Mutating a minibinder against a GrpB family protein

The target was a GrpB family protein from Bacillota.

Target sequence: MLGLKRGIVALYDHEISWEENAALTMEKLQKIFGAAAKDMQHVGSTSIVRIKAKPIIDIAVAVNSFADVYPLIPLLEAEGIRHGPENDQPWQVFFFCGNDREDTRTHHIHVVKTDSREWRDYINFRDYLNACPEAAGEYETVKRQLGQKYQNDRLAYTEGKDAFVKKVLLDALAWRN

Starting binder sequence: QKVFSPEEERRIRKRLYKKARRLLEEMLRRNNGGSGGGDESSIYSSMAMLDMSDMEDLVEELLRQA

This is the structural model for those sequences.
Amino acid sequence: MLGLKRGIVALYDHEISWEENAALTMEKLQKIFGAAAKDMQHVGSTSIVRIKAKPIIDIAVAVNSFADVYPLIPLLEAEGIRHGPENDQPWQVFFFCGNDREDTRTHHIHVVKTDSREWRDYINFRDYLNACPEAAGEYETVKRQLGQKYQNDRLAYTEGKDAFVKKVLLDALAWRN
Amino acid sequence: QKVFSPEEERRIRKRLYKKARRLLEEMLRRNNGGSGGGDESSIYSSMAMLDMSDMEDLVEELLRQA
Repeated sequence: MLGLKRGIVALYDHEISWEENAALTMEKLQKIFGAAAKDMQHVGSTSIVRIKAKPIIDIAVAVNSFADVYPLIPLLEAEGIRHGPENDQPWQVFFFCGNDREDTRTHHIHVVKTDSREWRDYINFRDYLNACPEAAGEYETVKRQLGQKYQNDRLAYTEGKDAFVKKVLLDALAWRN
Repeated sequence: QKVFSPEEERRIRKRLYKKARRLLEEMLRRNNGGSGGGDESSIYSSMAMLDMSDMEDLVEELLRQA
């Protein structure tokens, strides 16, 4: 299963097809980015085998400068990879894939700086939760409990989730060192 | 409550994405101590680790309240 309509919450067990799709998508991205992409990886919840995830694939692309990315936008859009400028930040240029008729999203693409904290955190989060089943299970439990506690308060839910993600990232850093 | 045209809904959602982003950043600044120097990188990391679907859910909540 790949893709989710905006505003819908549906979680699926991990599927190998997500890894296969991410690999094909990264091949497409590599052709367009060329030398601008210094690294490119499948990240986020669909890259973590022991947790349920929304069926939306996250890919991180490392670049030296966002100036190398902006000229690529027309090429990306010709291949169905759309710029989402409302989600651009000082730390990322954002792209997504999906179907406008069905209002679905299938991929989120985060272009970040090489050697950035954001790049490190994407990689460490994935690798730690894949290496440590108890940590992955705790993350799922915390998300479920927060969802139950804050059913009608998405900001409070996100605040609680952020606190736990920070703990995970500290543990991941200690684990990797 | 209110029914928006597709074009009007897109415009309102665009505004609500910006509002949701501001709310999250304000929350993150408060939780990172706000005054201690060097906390911009921590806020950016927290924003990077937020699921875009969490952003979408907050936008939907704000839309219901509009």

All structures and effects on binding described here were predicted by computer rather than measured.

The first design changed the binder's Lys14 to Arg, Tyr44 to Phe and Glu56 to Leu, and came out far behind in the prediction. In the parent, the best design so far, these residues lay against target Glu86, the Pro90 and Trp91 pair, and Arg6, respectively. The mutant could not be placed reliably on the target, so its contacts offered no explanation, and no single mutation could be blamed.

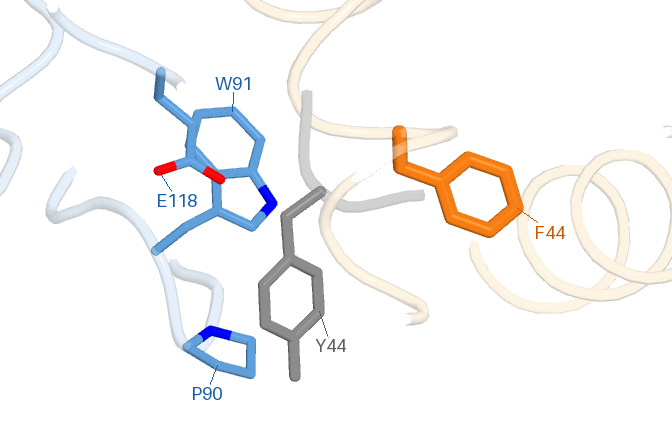
Tyr44 to Phe is overlaid on the parent's pose near target Pro90, Trp91 and Glu118, with the old side chain gray, the new one orange and target residues blue. In every panel, a dashed line is a polar contact in that particular model; only those that persist from model to model count as bonds in the text.

Combining Ala48 to Leu, Glu56 to Asp and Glu60 to Lys was strongly disfavored by the calculation. Binder Ala48 had nestled against target Trp91 and Glu118, with its backbone hydrogen bonded to Tyr122, while the two glutamates had touched target Arg6 and Gly7. Leucine may have crowded the alanine's site, but with three mutations and no trustworthy pose, that remained a guess.

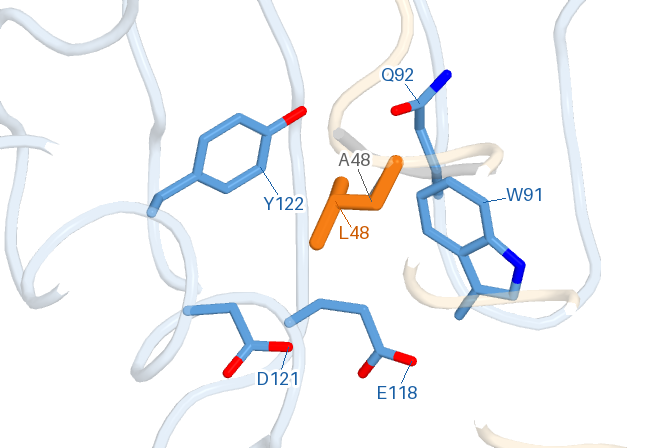
Ala48 to Leu is shown with target Trp91, Glu118 and Tyr122.

Ser45 to His, in the binder's second helix, came out behind the parent. The serine had rested on target Arg117 and hydrogen bonded to Asp121. Histidine instead met target Trp91 and bonded to Glu118, and the binder shifted, drawing its Leu24 away from target Leu155 and Thr158. The ring apparently could not stand in for the small hydroxyl group.

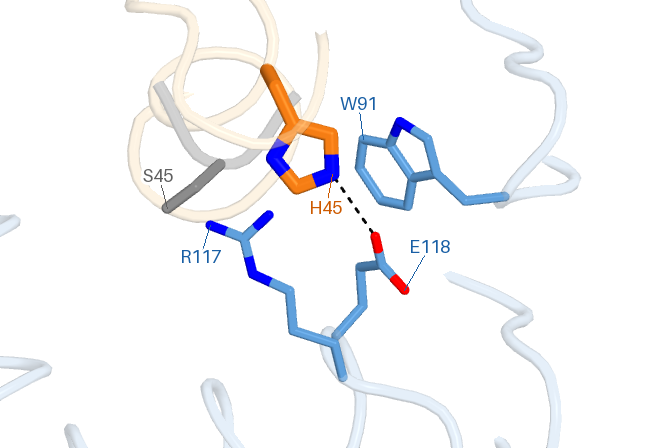
Ser45 to His is shown near target Trp91, Arg117 and Glu118, with the parent overlaid on the new pose.

Shortening Glu25 to Asp in the first helix was disfavored. The glutamate had only grazed target Gln89, and the aspartate found no stable partner. Farther away, the binder's second helix lost contacts with target Pro90, Trp91 and Glu118. Aspartate suits helices less well than glutamate, which may have mattered, but the local contacts did not explain the result.

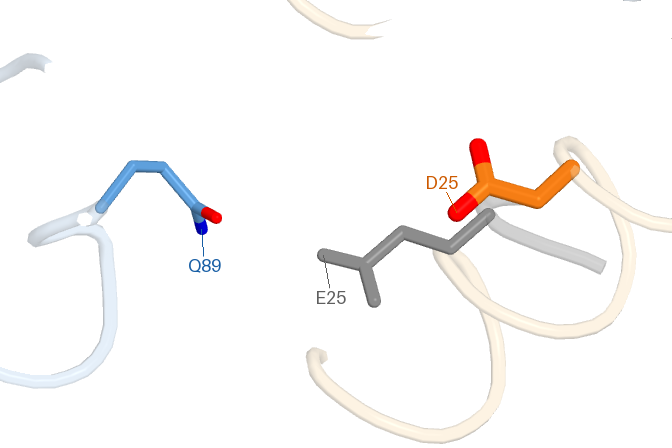
Glu25 to Asp is shown beside target Gln89.

Met52 to Gln, in the third helix, came out ahead in the prediction. Methionine had packed against target Asn87, Phe94 and His108. Glutamine kept those neighbors and added a hydrogen bond to Asn87, while binder Asp51 gained a salt bridge to target Lys161. This partly polar site seemed to suit a side chain of similar length with an amide at its tip. The design became the new parent.

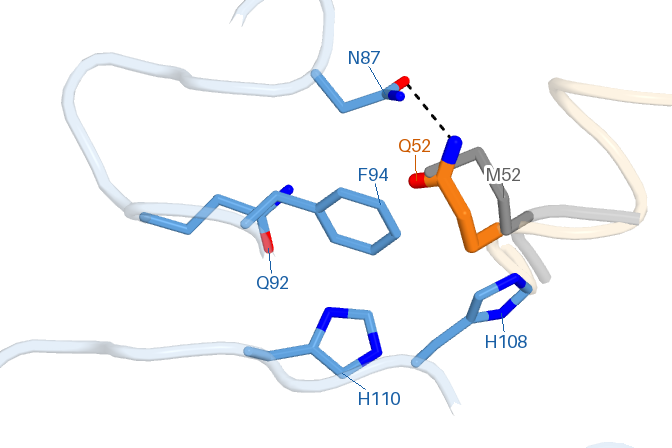
Met52 to Gln is shown among target Asn87, Phe94 and His108.

With Gln52 in place, Ser42 to Asp left the prediction about level. The serine, in the second helix, had hardly reached target Arg117, whereas aspartate formed a salt bridge with it. A new charge pair may only repay the cost of taking its partners away from water, which could explain the lack of gain. The mutation was not kept.

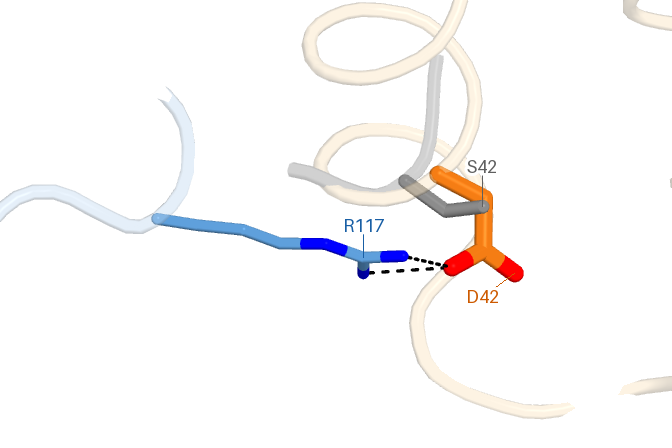
Ser42 to Asp is shown with target Arg117.

Ser46 to Leu finished roughly even with the parent and was set aside. Serine had brushed target Asp162 and Lys166, and leucine settled against Lys166. Extra hydrocarbon beside these charged residues appeared to be tolerated without adding much.

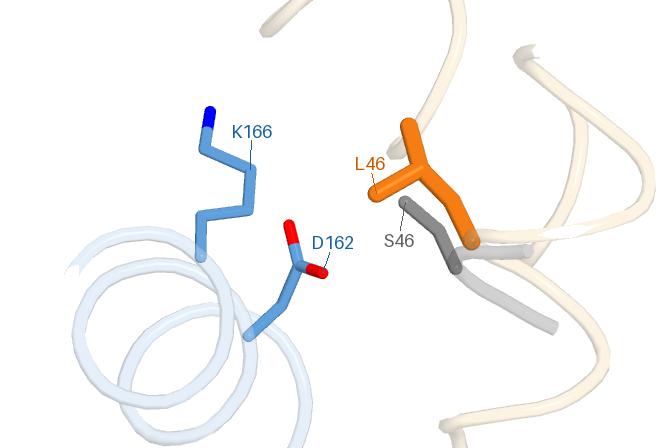
Ser46 to Leu is shown beside target Asp162 and Lys166.

A design joining Met27 to Phe, Ser42 to Asp and Ser46 to Val fell far behind in the prediction. Binder Met27 had covered target Thr158 and Glu159, but phenylalanine reached only Glu159. The aspartate again paired with target Arg117, and valine lay against target Asp162 and Lys166. Meanwhile, binder Tyr44 and Met47 lost their respective contacts with target Pro90 and Trp91. Since Ser42 to Asp had been neutral alone, suspicion fell on the other two mutations or on the combination.

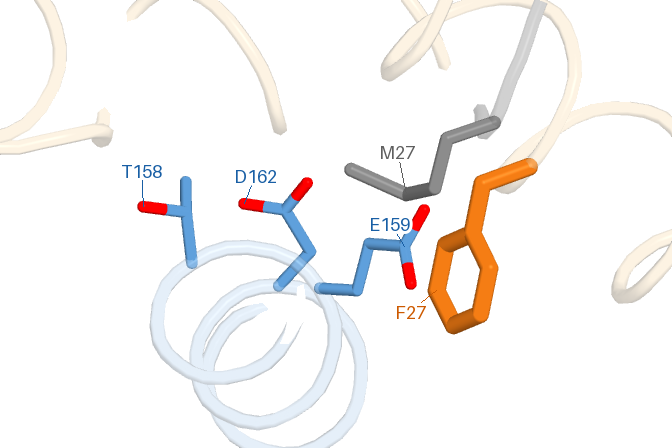
Met27 to Phe is shown with target Thr158, Glu159 and Asp162.

Ser45 to His, now made in the Gln52 parent, was disfavored by the calculation. This time histidine stayed against target Arg117, yet it still traded the hydrogen bond to Asp121 for one to Glu118. That suggested the two target carboxylates were not interchangeable partners.

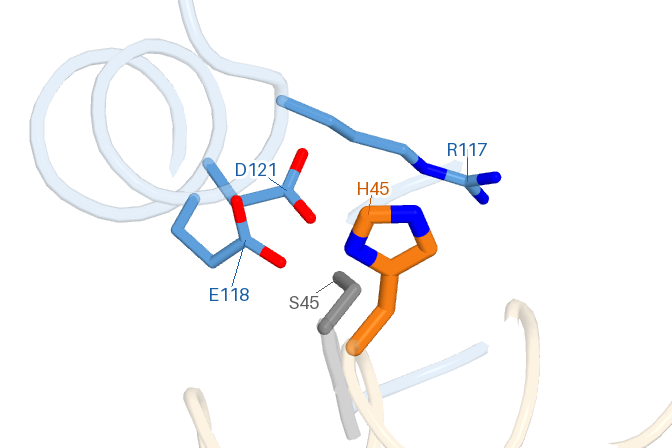
Ser45 to His is shown with target Arg117, Glu118 and Asp121.

Enlarging Leu28 to Phe in the first helix was favored by the calculation. Leucine had touched target Asp162, and the broader ring extended to Thr158 as well, plausibly filling spare room along that target helix. Elsewhere, binder Arg21 gained a hydrogen bond to the backbone of target Asp88, and binder Ser41 gained one to target Arg117. Phe28 was carried forward with Gln52.

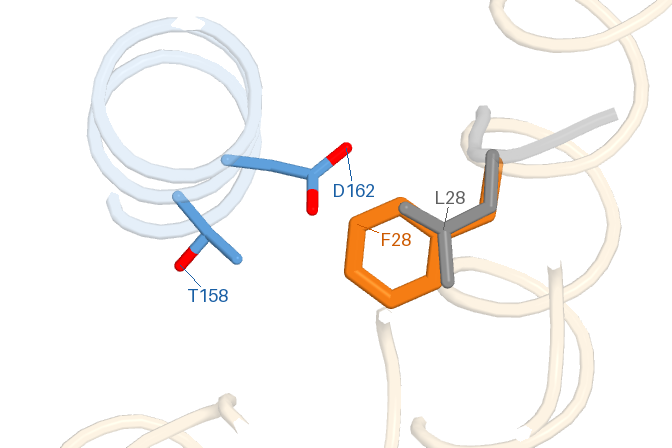
Leu28 to Phe is shown against target Thr158 and Asp162.

On this new parent, Ser45 to His came out behind once more. Histidine hydrogen bonded to target Arg117 and Glu118 but gave up Asp121, and binder Phe28 and Leu50 both slipped off target Thr158. Across three parents, the shared loss was the bond to Asp121, which made the fit of serine there the likeliest explanation.

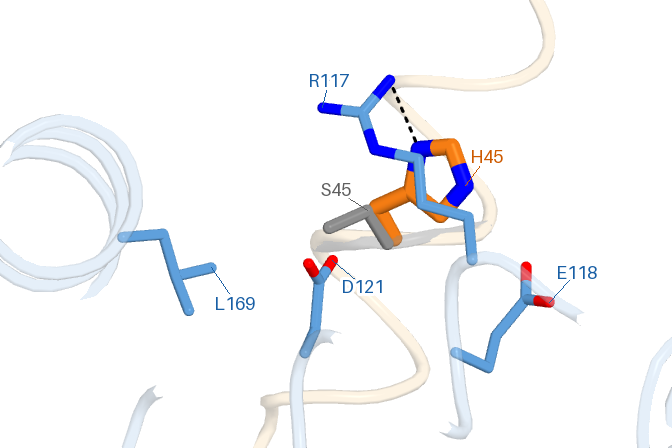
Ser45 to His is shown amid target Arg117, Glu118, Asp121 and Leu169.

Ala48 to Phe, in the second helix, was heavily disfavored. The ring contacted target Trp91, Glu118 and Tyr122, but the backbone hydrogen bond to Tyr122 disappeared. Binder Arg21, Phe28 and Tyr44 also parted from target Gln89, Thr158 and Pro90, respectively. A bulky residue here probably held the two proteins apart, a reading consistent with the earlier design that contained Leu48.

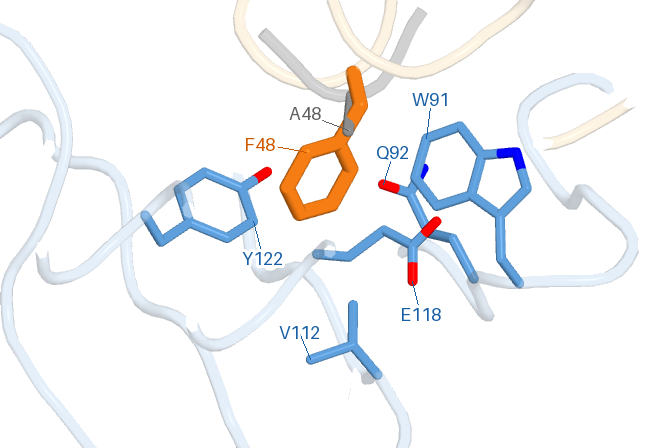
Ala48 to Phe is shown among target Trp91, Gln92, Val112, Glu118 and Tyr122.

Trimming Lys14 to Ala in the first helix made little difference to the prediction. Lysine had leaned on target Glu86, while alanine made no lasting contact with the target. That interaction therefore seemed dispensable, although the parent kept its lysine.

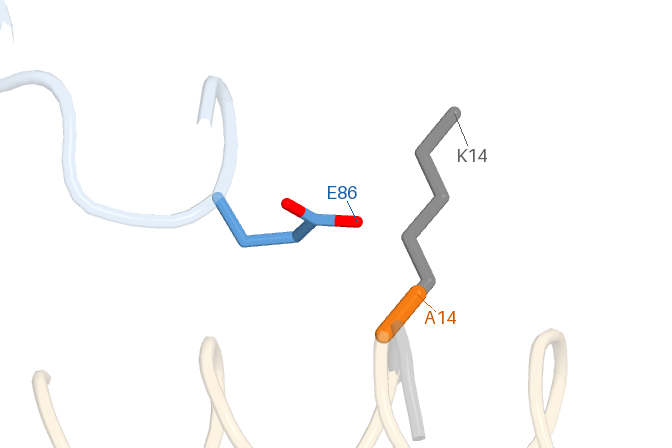
Lys14 to Ala is shown near target Glu86.

Together, Arg21 to Tyr, Met27 to Ala and Glu61 to Trp came out ahead in the prediction. In the first helix, tyrosine stayed against target Gln89 and replaced the arginine's hydrogen bond to the target Asp88 backbone with one to Asn87. Alanine retained the methionine's contact with target Glu159 but not those with Leu155 and Thr158. In the third helix, Glu61 had bonded to the backbone of target Arg154 while sitting near the like charge of Asp153. Tryptophan removed that charge, spread over target Asn152, Asp153 and Arg154, and bonded to the Asn152 backbone. The gain could not be assigned to any one mutation, and all three passed into the new parent.

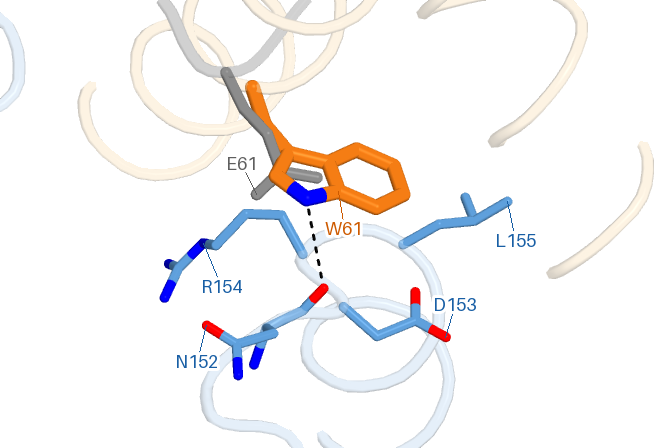
Glu61 to Trp is shown with target Asn152, Asp153, Arg154 and Leu155.

Changing Trp61 to Gln was neither favored nor disfavored. Glutamine gave up the ring's contacts with target Asn152 and Asp153, but lay against Arg154 and hydrogen bonded to its backbone. The large ring thus seemed unnecessary. If this position had contributed to the preceding gain, removing the negative charge was a plausible reason, since both residues are neutral. Trp61 stayed in the parent.

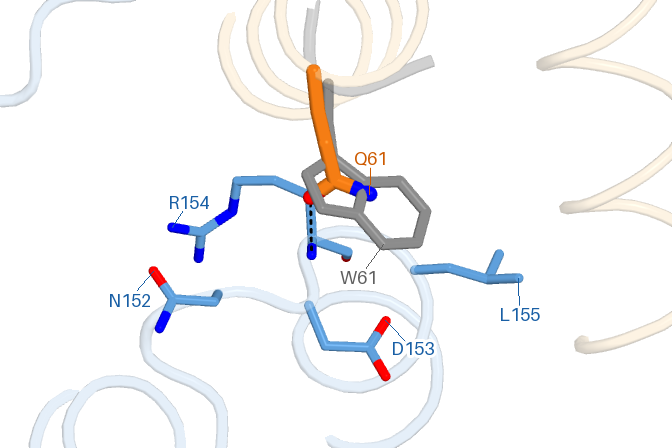
Trp61 to Gln is shown beside target Asn152, Asp153, Arg154 and Leu155.

The combination of Ser42 to Asp, Tyr44 to Met and Ser45 to His came out far behind the parent. Aspartate made its salt bridge to target Arg117, and histidine again bonded to target Glu118 in place of Asp121. Binder Tyr44 had rested on target Pro90 and Trp91, whereas methionine left that patch and only skimmed target Lys166. Losing the aromatic contact may have compounded the cost of histidine, though Tyr44 was never mutated alone.

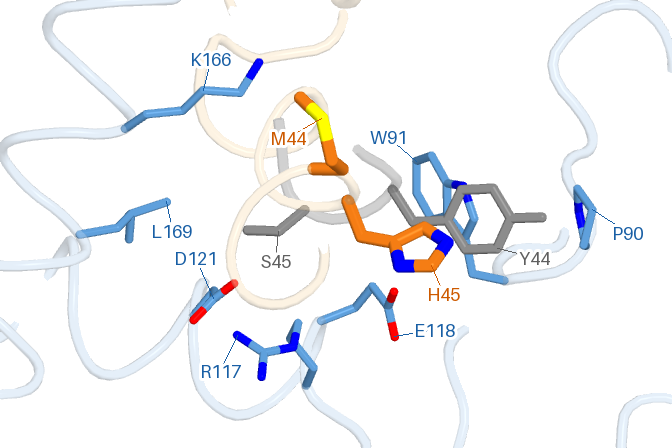
Ser45 to His and Tyr44 to Met are shown with target Pro90, Trp91, Arg117, Glu118, Asp121 and Lys166.

The best design overall carried Arg21 to Tyr, Met27 to Ala, Leu28 to Phe, Met52 to Gln and Glu61 to Trp. It came out far ahead of the starting binder in the prediction, and its interface was modelled with confidence.

Final binder sequence: QKVFSPEEERRIRKRLYKKAYRLLEEAFRRNNGGSGGGDESSIYSSMAMLDQSDMEDLVEWLLRQA

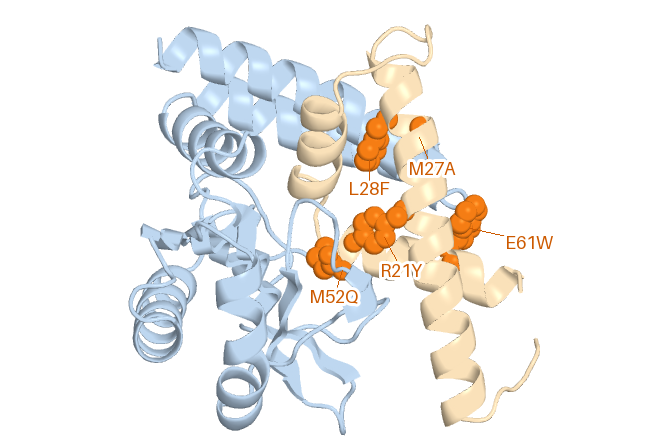
The whole final complex is shown with the target pale blue, the binder pale orange and the side chains that differ from the start as orange spheres.

Against this target, the predictions favored a binder whose second helix sat close to the surface, with small residues at positions 45 and 48. Serine at 45 hydrogen bonded to target Asp121, and alanine at 48 fitted beside target Trp91 with its backbone bonded to Tyr122. Around them, binder Tyr44 and Met47 covered target Trp91, and binder Met49 lay among target Tyr122, Phe125, Val165 and Leu169. Binder Asp51, Asp54 and Asp57 met the positive patch of target Lys54, Arg154 and Lys161. These supporting contacts appeared in the final model but were not tested individually.

The clearest predicted gains came from an amide at binder position 52, facing target Asn87, and an aromatic ring at 28, over target Thr158 and Asp162. Tyrosine at 21, alanine at 27 and tryptophan at 61 were favored as a set, and glutamine served about as well at 61. An added salt bridge at 42 or a leucine at 46 brought no advantage. The calculation argued against histidine at 45, bulk at 48 and, more tentatively, mutations that loosened the binder's contact with target Pro90 and Trp91.